Q: How does a binder grip a site made largely of serine-rich loops and acidic side chains, with little hydrophobic surface? The target is a bacterial DUF4325 domain-containing protein.

Target sequence: MRSEQVNIMVFEVAGSSICVSSDDGQIVHDRIAAALREGKKVKLSFMNVESLTSAFLNAAIGQLYGEFSEEVIRGGLSVTEMAQDDMGLLKQVVVTAKEFFRDPSRFKKAHAEALEEKDAD

Starting minibinder, 94 residues: MSFEEFLDKLIEQLKRLKKQEGEPAEKYIDFMIKVFESIKEKIESHSLEELLEILEEEKEKFEKKFGKEGKFAKHMREIFENIIRRLRRIIRRR

The predicted pose of the binder on its target:
Amino acid sequence: MRSEQVNIMVFEVAGSSICVSSDDGQIVHDRIAAALREGKKVKLSFMNVESLTSAFLNAAIGQLYGEFSEEVIRGGLSVTEMAQDDMGLLKQVVVTAKEFFRDPSRFKKAHAEALEEKDAD
Amino acid sequence: MSFEEFLDKLIEQLKRLKKQEGEPAEKYIDFMIKVFESIKEKIESHSLEELLEILEEEKEKFEKKFGKEGKFAKHMREIFENIIRRLRRIIRRR
Repeated sequence: MRSEQVNIMVFEVAGSSICVSSDDGQIVHDRIAAALREGKKVKLSFMNVESLTSAFLNAAIGQLYGEFSEEVIRGGLSVTEMAQDDMGLLKQVVVTAKEFFRDPSRFKKAHAEALEEKDAD
Repeated sequence: MSFEEFLDKLIEQLKRLKKQEGEPAEKYIDFMIKVFESIKEKIESHSLEELLEILEEEKEKFEKKFGKEGKFAKHMREIFENIIRRLRRIIRRR
């Protein structure tokens, strides 16, 4: 019988209440992914996190959709104690990650179009 | 956490981010640190509403100087927007 639960405190793992870097997001990601690979459930707490960016969330959570199915993540990862404004940001990050990993060729085309628009200015 | 404590921690994390990212991100991050250190120096001499106005003006200056393009510019804008939103909440509740 495998262990059913790992509690991960973002504040403790990232080492700060200000979570703005992809590098710190990667540290959180590696802890989540290790637990999910072992078949464990993860409770990811945002207690004491005062500020987030999409860069952090994409590294920490968005990347999971490249290795794990939506079903595994839905059943294995719960996010707790996140502020409402940050939930909106997380939803955008998750939607983008799901679309990217479902069909990376669509992302390559959309990414190229976004670069063309920025370069045109 | 107080607004000054938030600024202290944010500046600390921006300095750490600067080391992680290196060039060319350093100029974007240095702008942010300079702005936030200036705000911190003004906390005791300015109202919260005056500090908010300064932050909004500095955000506009950032966008004018660095544009909206690229992941670095977008990332720094999110940090600007986060601190502005936090200050607005503090003003609204006080």

A: Polar groups must trade water for well-placed partners. The binder presents helices 1 and 4 to the target loops around I18 and S51 and to nearby acidic residues. All structures and effects here are computed predictions, assessed at the interface rather than measured.

Q: The first mutant has Q to D at position 13 and R to M at position 85. Q13 rests against target S16 and I18, and R85 forms a salt bridge with target D85. What happens?

A: Predicted affinity decreases sharply, and no reliable pose emerges. Adding an acid while removing a positive charge may suit this acidic site poorly.

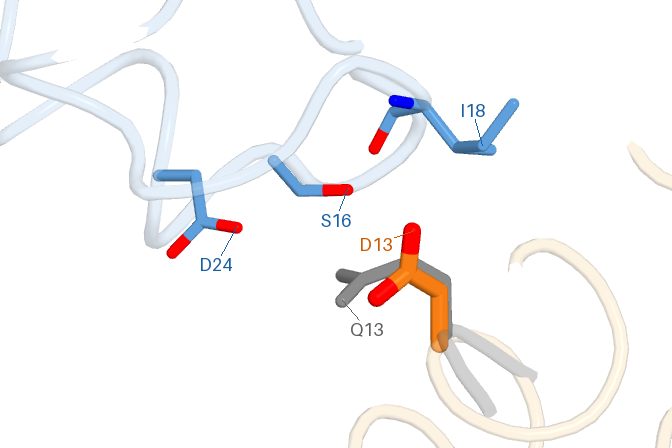
Q to D at position 13, overlaid on the parent's pose near target S16, I18 and D24, with the old side chain gray, the new orange and target residues blue. Each close-up shows one of several predicted models, with close polar atoms joined by dashes; the text counts only contacts that most of the models share.

Q: What about G to L at position 70, a loop residue without steady target contact, plus R to I at position 85, the partner of target D85?

A: There is a large decrease in predicted affinity, with no dependable placement. Isoleucine cannot form the salt bridge, a plausible cause, though the loop substitution may contribute.

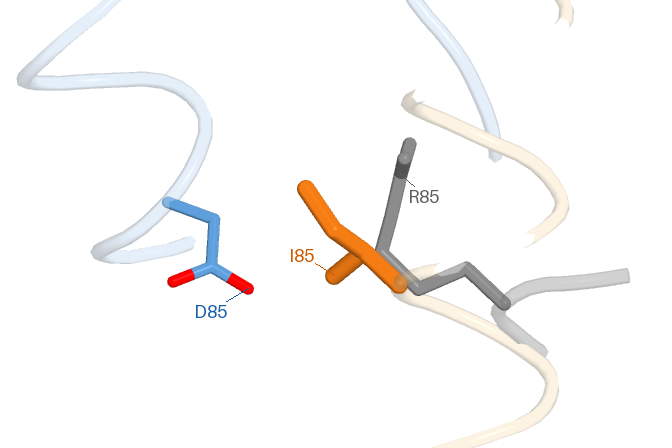
R to I at position 85, beside target D85.

Q: And Q to K at position 13 alone, where glutamine touches target S16 and I18?

A: Predicted affinity decreases steeply, and the pose becomes uncertain. A positive charge is apparently no substitute for the fit of the neutral amide.

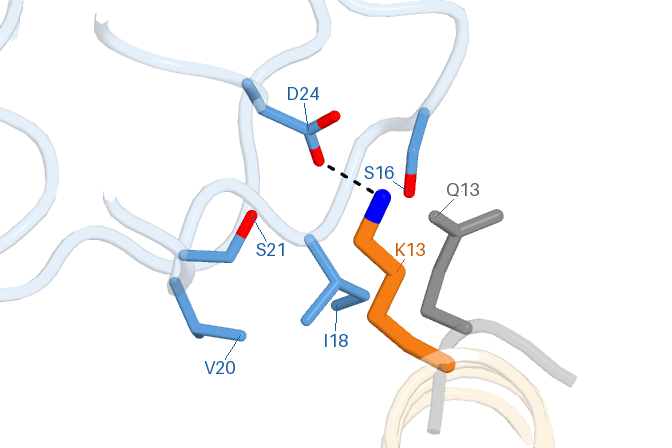
Q to K at position 13, near target S16, I18 and D24.

Q: Binder R16 and R86 form salt bridges with target D24 and E50, respectively. What follows from R to E at both positions?

A: Predicted affinity decreases greatly, leaving no trustworthy pose. Both attractions probably become repulsions, although their shares cannot be separated.

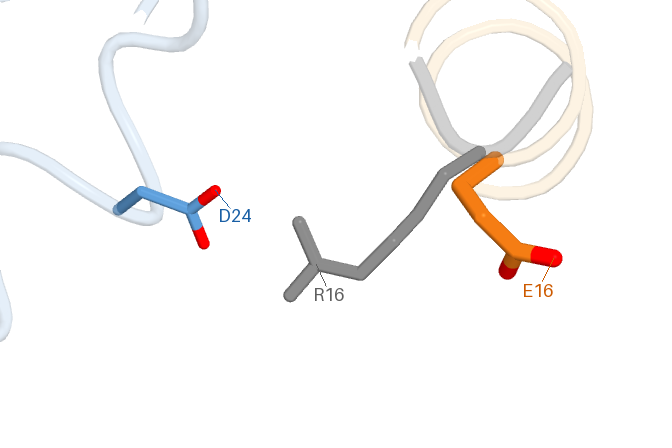
R to E at position 16, overlaid on the parent's pose beside target D24.

Q: Take K to L at position 9 with H to N at position 75. K9 grazes target S17 and I18; H75 hydrogen-bonds to target T53 and the V20 backbone, and touches A55.

A: Predicted affinity increases, and this becomes the parent sequence. L9 packs against target I18, while N75 keeps both hydrogen bonds without the A55 contact. Binder E78 also gains contact with target T53. Added packing, a more compact hydrogen-bonding group, or both could explain the gain.

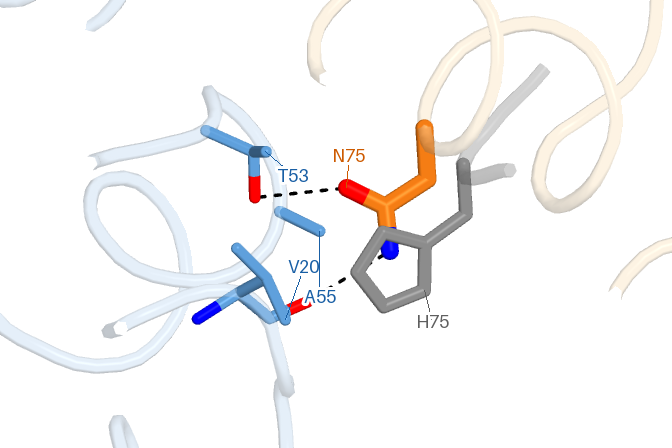
H to N at position 75, with target V20, T53 and A55.

Q: Binder N82 hydrogen-bonds to target S51 and the L52 backbone. How does N to H at position 82 fare?

A: Predicted affinity decreases sharply. H82 lies against target S51 and bonds to the E50 backbone instead. The ring probably cannot reproduce the amide's paired hydrogen bonds.

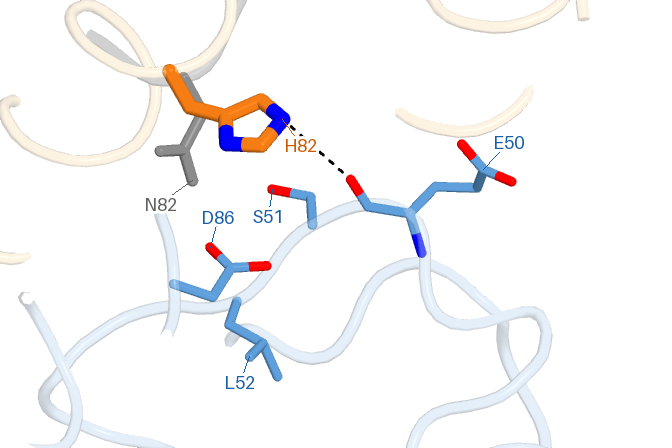
N to H at position 82, with target E50, S51 and L52.

Q: What about L to F at position 9 and L to R at position 17? These leucines contact target I18 and S21, respectively.

A: The decrease in predicted affinity is large, and the binder has no clear placement. Either larger side chain might crowd the loop.

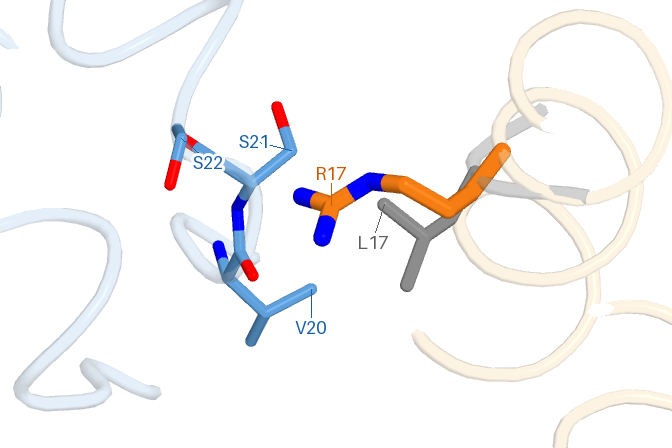
L to R at position 17, overlaid on the parent's pose near target V20, S21 and S22.

Q: Consider Q to Y at position 13 with R to F at position 86. In this parent, Q13 also hydrogen-bonds to the target's I18 backbone, and R86 pairs with target E50.

A: Predicted affinity decreases greatly, without a credible pose. The aromatic rings presumably fail to replace those polar interactions.

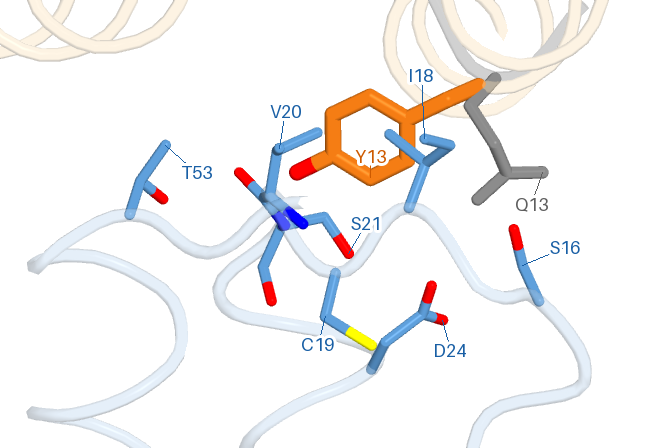
Q to Y at position 13, overlaid on the parent's pose near target S16, I18 and V20.

Q: Binder E78 touches target T53 and hydrogen-bonds to the side chain and backbone of target S54. What does E to L at position 78 do?

A: It brings a steep decrease in predicted affinity and an unresolved pose. Leucine's side chain cannot accept hydrogen bonds, which suggests that the carboxylate is an anchor.

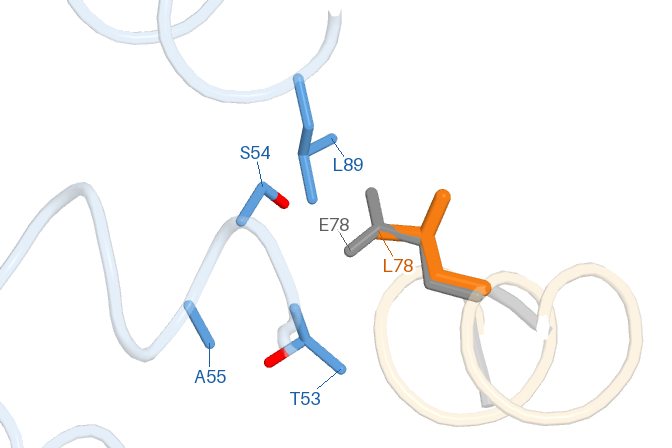
E to L at position 78, overlaid on the parent's pose near target T53, S54 and A55.

Q: And R to A at position 16, the partner of target D24, with G to E at position 70, which has no steady partner?

A: Predicted affinity decreases. Neither new residue holds a target contact. Binder N75 trades its bond to the target's V20 backbone for one to A55, Q13 loses target S16, and Q20 loses a hydrogen bond to target S21. This rearrangement may matter alongside the missing salt bridge.

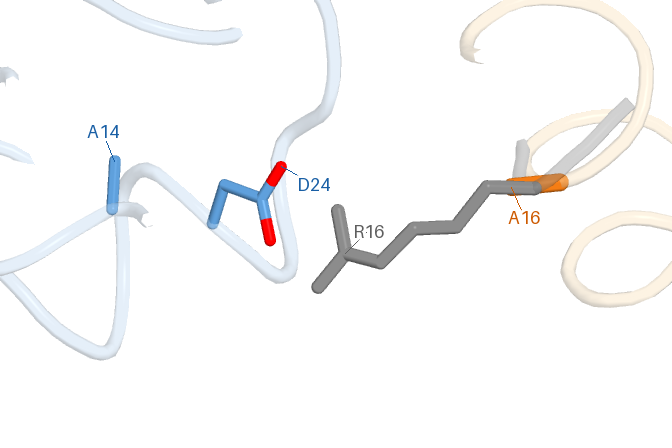
R to A at position 16, with target A14 and D24.

Q: Suppose L to P at position 10 accompanies R to K at position 16. L10 only brushes target I18, while R16 pairs with target D24.

A: Predicted affinity decreases sharply, and no pose is convincing. Lysine preserves the charge, so proline disrupting helix 1 is the likelier cause, though it is not isolated.

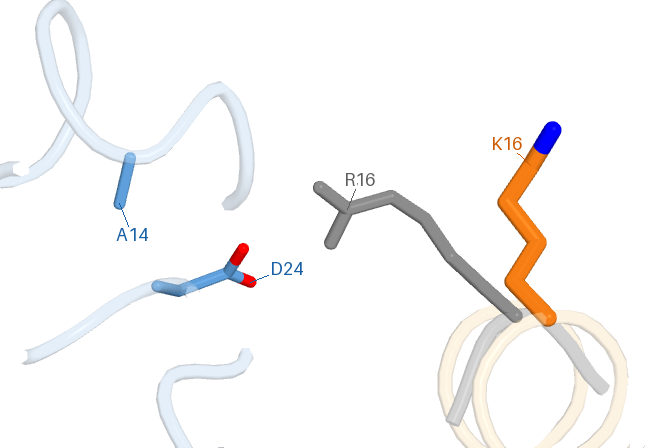
R to K at position 16, overlaid on the parent's pose near target A14 and D24.

Q: Another mutant combines L to Q at position 9, R to M at position 16 and F to R at position 72. L9 contacts target I18, R16 pairs with target D24, and F72 has no lasting target contact.

A: Here predicted affinity increases, so all three enter the parent sequence. Q9 hydrogen-bonds to target S17, and binder I79 gains contact with target T53. Neither M16 nor R72 steadily engages the target. The new bond may help, but no substitution can take sole credit. The D24 salt bridge appears dispensable in this combination.

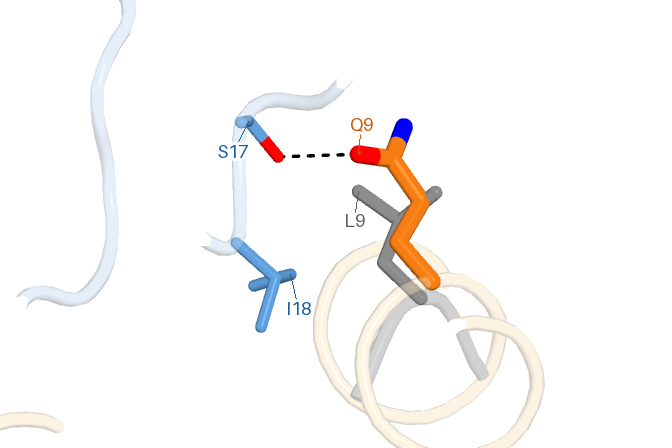
L to Q at position 9, with target S17 and I18.

Q: Binder F6 lies against target I18, E50 and S51. What comes of F to L at position 6?

A: A large decrease in predicted affinity follows. L6 scarcely reaches target I18 and E50, and the pose shifts. The broad ring seems necessary to span both loops.

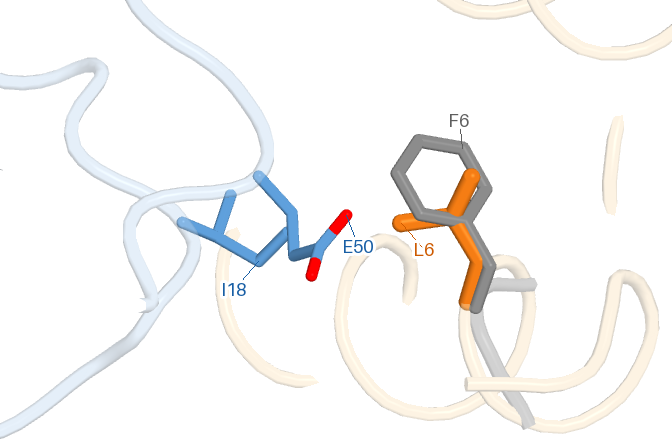
F to L at position 6, with the parent overlaid on the new pose near target I18 and E50.

Q: And F to Y at position 6, starting from those same contacts?

A: Predicted affinity increases, and the parent sequence takes on Y6. It retains the ring's contacts and adds a hydrogen bond to target S51, the likely benefit, although binder I79 loses contact with target T53.

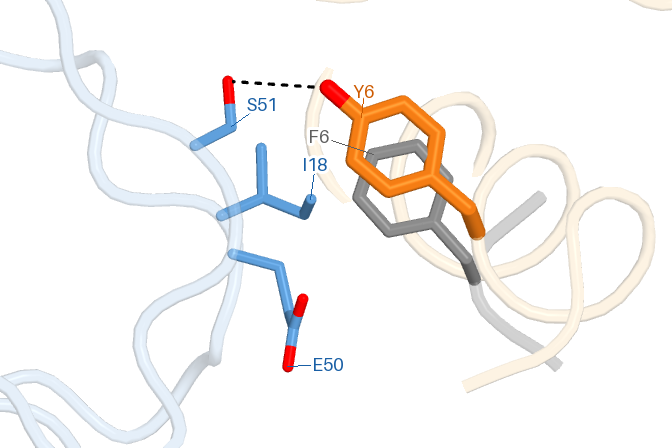
F to Y at position 6, with target I18, E50 and S51.

Q: What about R to L at position 86 alone, where arginine pairs with target E50?

A: Predicted affinity decreases greatly, with no settled pose. Losing that salt bridge is the probable reason, consistent with the mutants carrying glutamate or phenylalanine there.

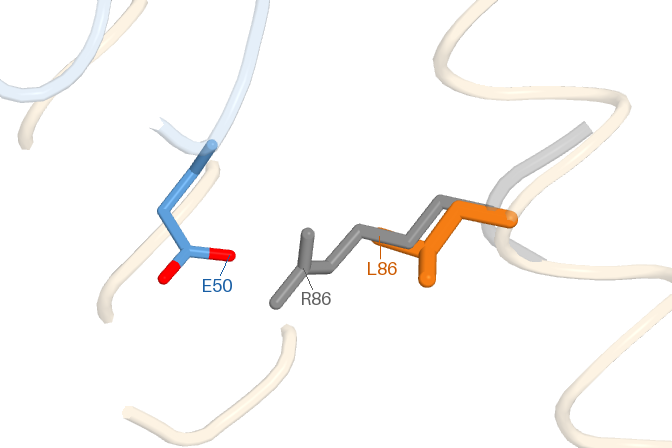
R to L at position 86, overlaid on the parent's pose beside target E50.

Q: Take Q to M at position 9, G to Y at position 70 and I to Y at position 79. Q9 bonds to target S17, G70 skims target D119 and A120, and I79 sits against target V20.

A: Predicted affinity decreases steeply, and the placement is unreliable. A lost hydrogen bond or crowding near target V20 could contribute, but there are no contacts to settle it.

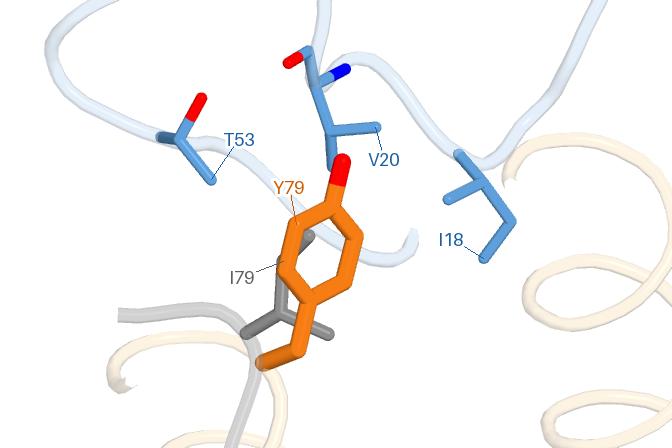
I to Y at position 79, overlaid on the parent's pose near target I18, V20 and T53.

Q: Which design comes out best overall?

A: The one with F to Y at position 6, K to Q at position 9, R to M at position 16, F to R at position 72 and H to N at position 75. Its predicted affinity is far above the starting design's, and its interface is modelled with confidence.

Final sequence: MSFEEYLDQLIEQLKMLKKQEGEPAEKYIDFMIKVFESIKEKIESHSLEELLEILEEEKEKFEKKFGKEGKRAKNMREIFENIIRRLRRIIRRR

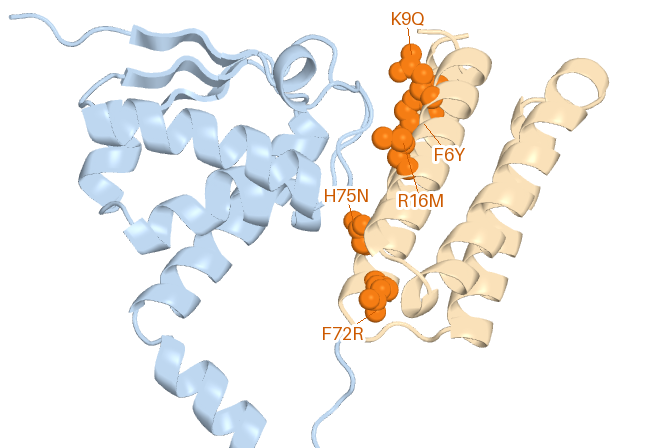
The final complex, with the target pale blue, the binder pale orange and side chains that differ from the start as orange spheres.

Q: So what does this target want from a binder?

A: On helix 1, the predictions favor an aromatic ring at position 6, preferably tyrosine to bond with target S51, and glutamine at 13 against target S16 and I18. Position 9 accommodates leucine or glutamine, and 16 need not be charged.

On helix 4, they favor precise hydrogen-bonding partners: N75 for target V20 and T53, E78 for target S54, and N82 for target S51 and L52. Binder I79 covers target V20, R86 pairs with target E50, and R85 and R89 meet target D85. The evidence is clearest at positions 6, 13, 78, 82 and 86, where substitutions appear alone.

The predictions disfavor shrinking the ring at 6, placing a charge at 13, and giving up the polar interactions at 78, 82 or 86. Less directly, they argue against removing R85, adding bulk at 17 or 79, and putting proline in helix 1.